# Mutating a nanobody against a DUF4241 protein

The surface covered by this nanobody was built largely from loops, with helices and strands at its edges, and it mixed acidic side chains with hydrophobic patches. It belonged to a DUF4241 domain-containing protein from an unclassified Mesorhizobium. All structures and effects described here came from computation, not experiment.

Target sequence: MSVCLNWAKGGYQRNRLIKEIDMGRLYLPTGRLVCCDPFSVGEAGPLDLELTPGHYVVRLVQAPMDIWGERVALAAVIFNEDEPDSATPAQRQNMPDKAGIHVESGLACFTDEDTRRLFANRLTAFQHEREDTSYYEAVLEKEFAASASPDGLQTGNRNMHFPVRGDQRNIAMFASGLGDGIYQAEWLMAGTSPCRLVVDFGVLK

Starting nanobody (VHH, 115 residues): QVQLVESGGALVQPGGSLRLSCAASGFTLSKASTRWYRQAPGKEREWVAGMSGFDGFISYEDSVKGRFTISRDDARNTVYLQMNSLKPEDTAVYYCNVFKGVHYWGQGTQVTVSS

The two are predicted to dock like this:
């Protein structure tokens, strides 16, 4: 049983140090869900199952990790409250050579494919204007609520409306548990229908 | 204009230590993901160690864990790799990589571990 499925079936309820955090809702106007590093968003694409367009809850699972403090162990988009009976690897549509969620900035995100394209354009425009800094430093750092650990590590998450304040479109951003790396995502299935998408950041065993 | 320059590669005996430096110019390393890769002759380049840009989380490839330490000096705009208990299989060209939405690479520094 995968970590993602085990979590959804209540397998971690005895771990009193696990916290679940509601990040609000993610708007999927196309129903094509993207999971990627927000700073590699130009090379990303939708996952291999298409959802009904709509709004869906985003939930994080945090767990403590030695000197690193609270780490995001799982990130989920909840499509309904059905109990899953299986898990299927989530893969990028039409991109078989790029298995997994590639994190290169220590961040991952959920967004819609249309919102992904808008954000990719914003990042490209920013890079043309400011090669001396990053979009994170110039724009996003001010927007995150972050907790520093004793070692000066920062953690945080942010459900950001985009391209402007008040837009229904948004990007749910969160830390990637074990930092940079390649992580696996799974569709949690109730029969033949997905009920959740979950990313396992390698923190829970 | 953006440049990464590695230094500190040398010939060293097994069990020895070495510190690599990667000095950045043309931008500030703060909040960038920084990494060390290595490439032995005839092998593919492999990831060795990294420090995530968002929250500074540090990770290591299993074969170097406990022996190598990545660090950063923001005042000098430099990232380091302290390598202890060096083994012949650590022989490679070591590359610095920085990610700020675009990847930047240094030209590499040679580390040779042999008796």

Residues are numbered sequentially along each chain, not by an antibody scheme. Each variant was made from, and compared with, the best design so far, called the template.

## 1. F57A and F99Y

Following F57A and F99Y, predicted binding was greatly reduced. In the template, F57 of CDR2 lay against target M65, W68, R71, L178 and G179, while F99 of CDR3 met target F39, E104 and S105. Alanine removed one ring and tyrosine added a hydroxyl to the other. Either could have disturbed packing, but the variant could not be placed reliably, and both were discarded.

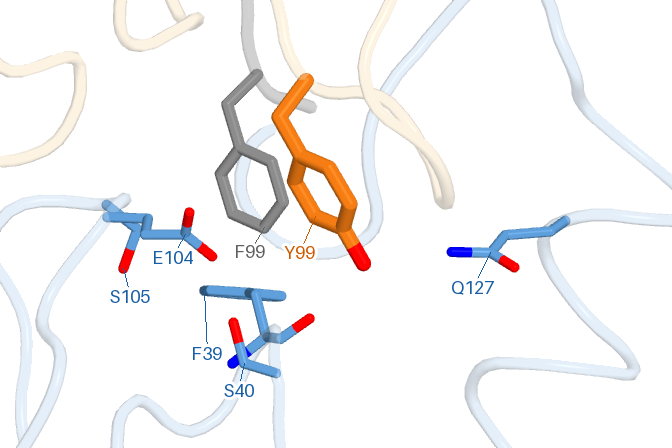
F99Y laid onto the template's pose near target F39, E104 and S105, with the old side chain gray, the new one orange and target residues blue. In every panel, a dashed line is a polar contact in that particular model; the text goes by what most predictions agree on, which may be fewer bonds.

## 2. S30A and F57G

When S30A and F57G were introduced, modelled binding was severely weakened, leaving no dependable pose. S30 of CDR1 had only grazed target E137, whereas glycine at 57 removed a broad hydrophobic contact. The lost ring was the likelier cause, although it was not tested alone.

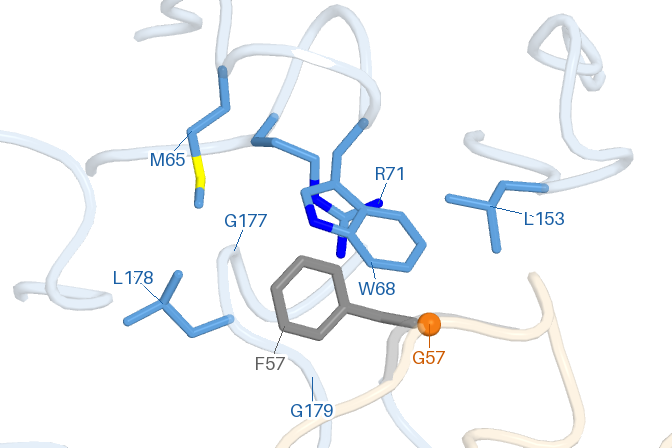
F57G laid onto the template's pose near target M65, W68 and L178.

## 3. S52Y and G56S

With S52Y and G56S in CDR2, the complex was expected to be far less stable, and its geometry was uncertain. Binder S52 had hydrogen-bonded to target D180, including its backbone, and G56 had brushed target W68. Tyrosine may have been too bulky to replace the serine.

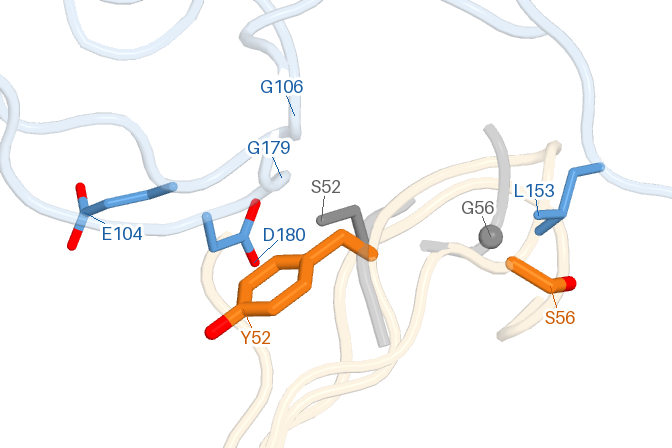
S52Y and G56S laid onto the template's pose near target G106, G179 and D180.

## 4. F54V and I58L

The F54V/I58L variant, set against the template, was a stronger predicted binder and became the new template. In CDR2, valine 54 kept phenylalanine's contacts with target G106, L107, Y136 and T155, but lost those with F144, G156 and A175 and a backbone hydrogen bond to S105. Leucine 58 rested on target W68, as isoleucine had. A smaller hydrophobic group may have seated more easily, but the contacts did not explain the gain, and neither mutation could be credited alone.

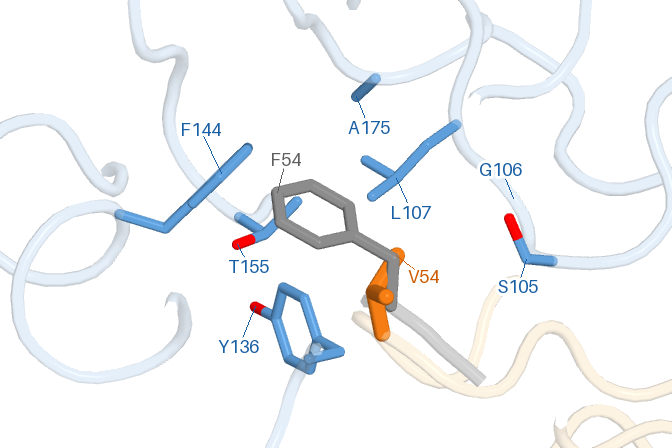
F54V among target G106, L107, Y136 and T155.

## 5. S52T

Following S52T, computed binding fell sharply. Threonine pressed against target G106, G179 and D180 but lacked serine's hydrogen bond to D180. Since both residues carry a hydroxyl, the extra methyl group probably prevented it from aligning in a tight space. Serine was retained.

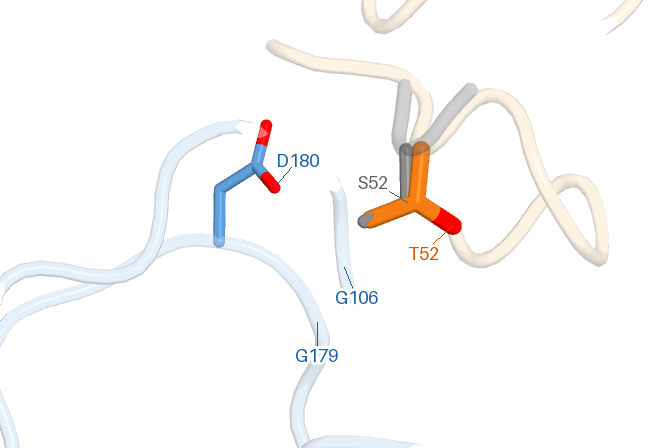
S52T beside target G106, G179 and D180.

## 6. S33F and S52R

When S33F and S52R were introduced, predicted binding was much weakened. S33 of CDR1 had hydrogen-bonded to the backbone of target E104 and, like binder S52, to target D180. Neither replacement held a consistent contact, and the nanobody adopted a different pose. Although arginine complements aspartate in charge, the site apparently could not accommodate this bulky pair.

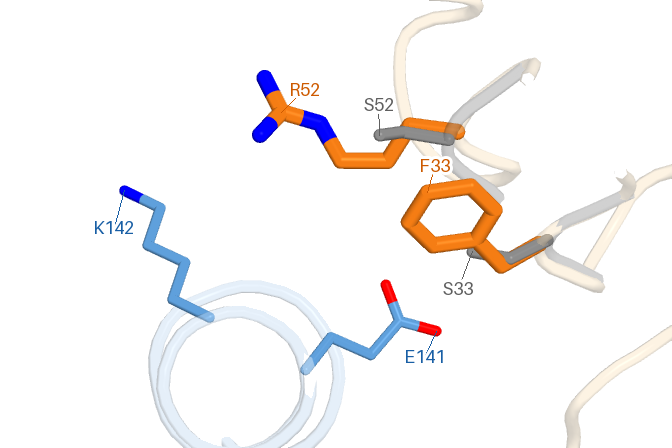
S52R and S33F near target E141 and K142, with the old binder laid onto the new pose.

## 7. V54G and D55E

With V54G and D55E, the modelled complex was much less stable and had no well-defined arrangement. Glycine removed the valine side chain from the target patch around L107 and Y136. D55 of CDR2 had formed a salt bridge with target R71 and touched Q154; glutamate preserved the charge but lengthened its reach. Lost packing, a looser loop or a displaced charge could each have contributed.

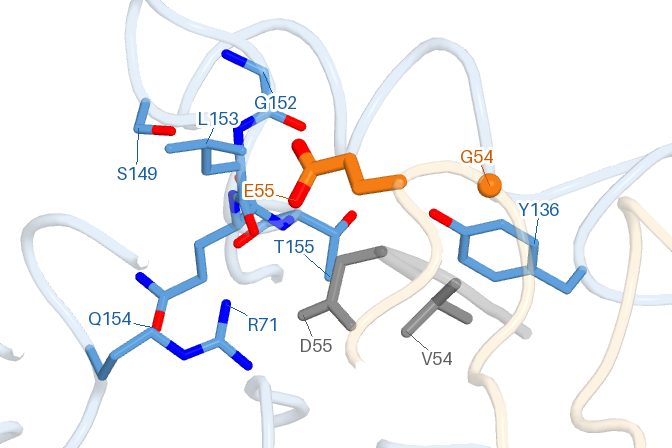
V54G and D55E laid onto the template's pose near target R71, Y136 and T155.

## 8. S30R

The S30R variant was predicted to bind more strongly than the template and replaced it. Where serine had scarcely reached target E137, arginine formed salt bridges with both E137 and E141. These glutamates lie one helical turn apart, so a long, positive side chain could span them, which probably explained the gain.

Other contacts shifted. Binder S52 gained packing against target G179, and binder K100 a hydrogen bond to the target E131 backbone. Binder K31 lost its salt bridge to target E141, while binder D55 and F57 lost packing against target Q154 and R71, respectively.

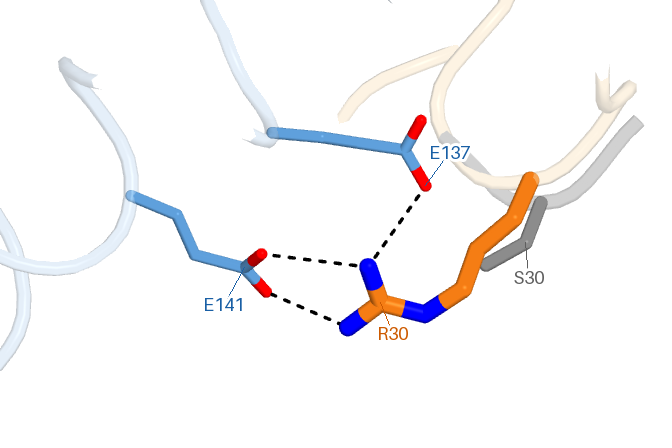
S30R beside target E137 and E141.

## 9. S52N and D55W

Following S52N and D55W, predicted binding dropped steeply, and no trustworthy pose emerged. Asparagine can form hydrogen bonds but needs more room than serine had occupied beside target G179 and D180. Tryptophan removed the charge that had paired with target R71. Their effects could not be separated.

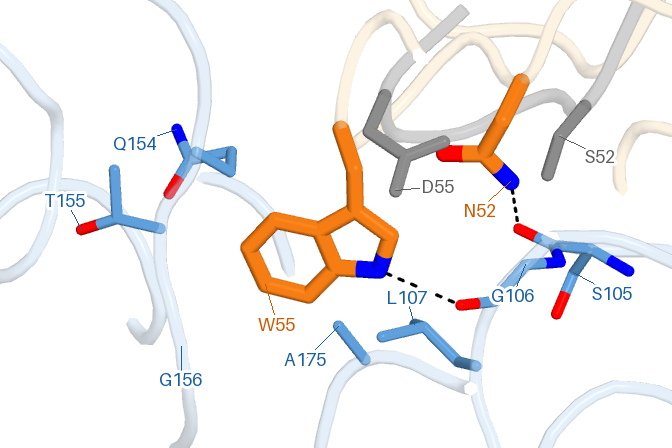
D55W and S52N with target G106, L107, Q154 and T155.

## 10. V54F and H103F

When V54F and H103F were introduced, computed binding was greatly weakened and the binder's placement became unreliable. V54 had packed around target L107 and made a backbone hydrogen bond to T155. H103 of CDR3 had hydrogen-bonded to target E104, which a phenylalanine side chain cannot do. Because the starting design had tolerated F54, suspicion fell more on H103F, without proof.

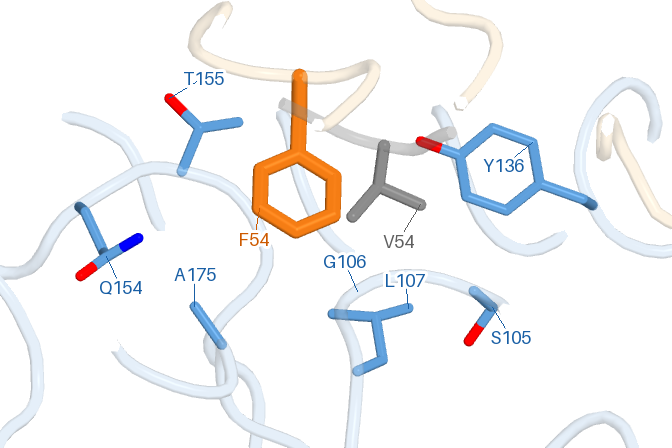
V54F among target L107, Y136 and T155.

## 11. R35K

With R35K, the complex was expected to be about as stable as before. Lysine at this CDR1 position kept the salt bridge to target D180 and packed against it, but lost arginine's hydrogen bond to the target E104 backbone. Positive charge thus seemed to matter more than the particular side chain. The template kept arginine.

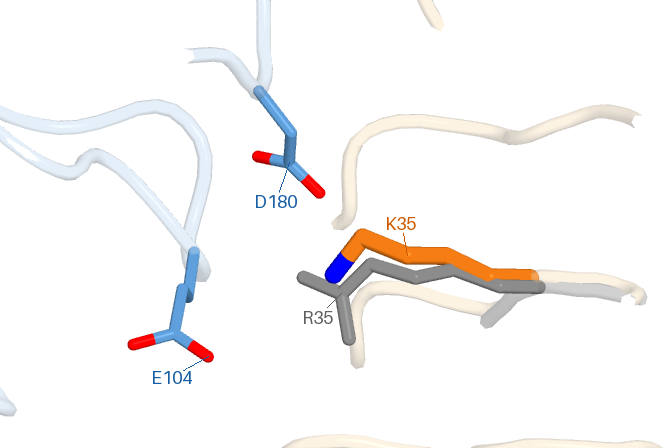
R35K beside target E104 and D180.

## 12. R30L and R35F

The R30L/R35F variant was a far weaker predicted binder, with no credible pose. The two arginines had supplied salt bridges to target E137, E141 and D180. Hydrophobic replacements could make none of these and would plausibly have left the carboxylates poorly compensated.

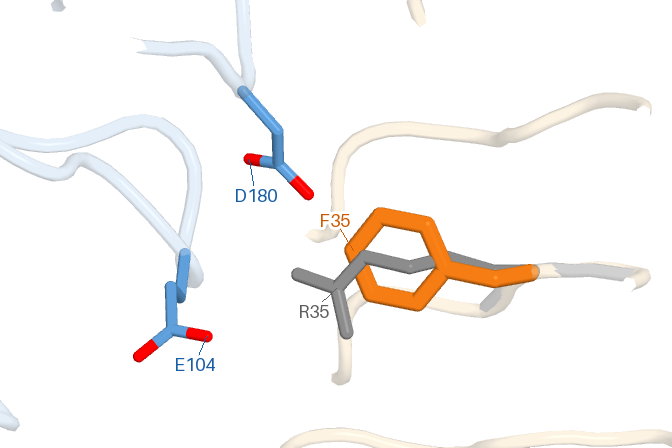
R35F laid onto the template's pose near target E104 and D180.

## 13. F99Q

Following F99Q, modelled binding was markedly reduced. Glutamine still touched target E104 but lost the ring's contacts with F39 and S105. Binder S52 gained a hydrogen bond to the target D180 backbone, evidently too little compensation. A flexible amide appeared to be a poor substitute for a flat, nonpolar ring.

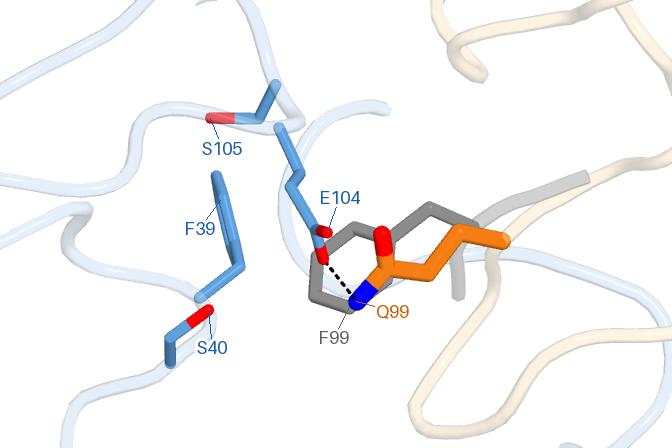
F99Q near target F39, E104 and S105.

## 14. S33E and S52G

When S33E and S52G were introduced, predicted binding was drastically weakened and the pose was unresolved. Both hydroxyls that had engaged target D180 were gone. Glutamate would also have brought negative charge close to target D180 and E104, making repulsion a possible further cost.

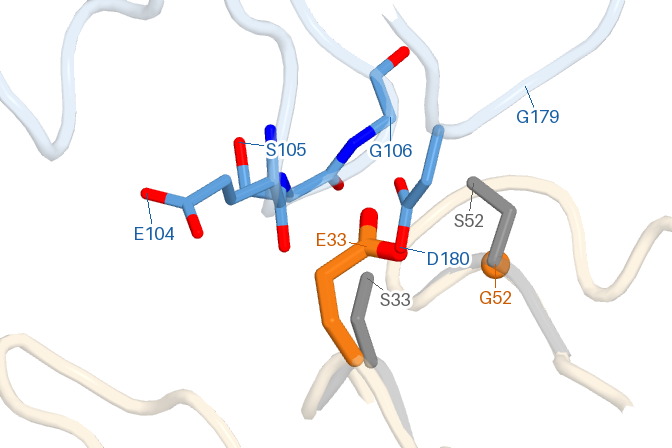
S33E and S52G laid onto the template's pose near target E104 and D180.

## 15. A32L and K100N

With A32L and K100N, the complex was expected to be more stable, and both were kept. A32 of CDR1 had made no lasting contact, and leucine only skimmed target S134. In CDR3, N100 exchanged lysine's hydrogen bond to the target E131 backbone for a bond from its own backbone to target Q127, another to the T133 backbone, and packing against S134. The shorter amide may have fitted this loop better, although leucine's share remained unknown.

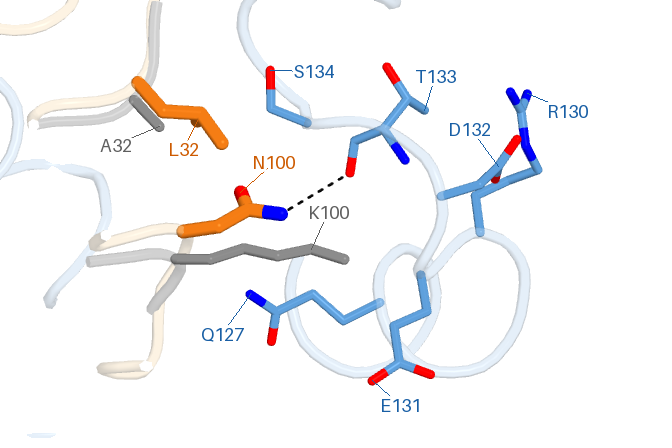
K100N and A32L near target Q127, E131, T133 and S134.

## The resulting design

The best design carried S30R, A32L, F54V, I58L and K100N. Its predicted binding was far better than that of the starting nanobody, and its interface was modelled with confidence.

Final sequence: QVQLVESGGALVQPGGSLRLSCAASGFTLRKLSTRWYRQAPGKEREWVAGMSGVDGFLSYEDSVKGRFTISRDDARNTVYLQMNSLKPEDTAVYYCNVFNGVHYWGQGTQVTVSS

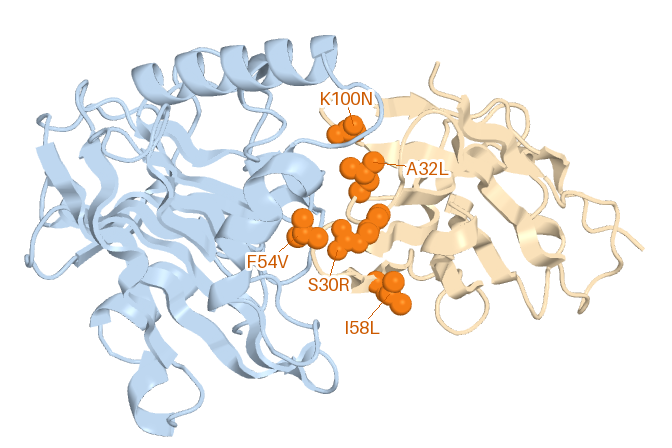
The final complex, with the target pale blue, the binder pale orange and side chains differing from the start as orange spheres.

## What the predictions favored

The predictions favored meeting the target's acidic groups with positive charges and hydrogen-bond donors. Binder R30 bridged target E137 and E141, arginine or lysine at 35 paired with target D180, and binder H103 engaged target E104. Small serines at binder positions 33 and 52 suited the approach to D180, where even threonine at 52 was costly. Binder D55 answered the target's basic R71.

Around this polar network, the models favored aromatic rings at binder position 57, against target M65, W68 and L178, and at 99, against target F39. Compact V54 with L58, and N100 with L32, were favored as pairs.

The clearest changes to avoid were enlarging binder S52 and replacing the F99 ring with a flexible polar chain. Paired mutations also argued, less directly, against stripping the side chain from 54 or 57, placing bulk or negative charge at 33, and putting hydrophobic residues in place of the charged and polar groups at 30, 35, 55 and 103.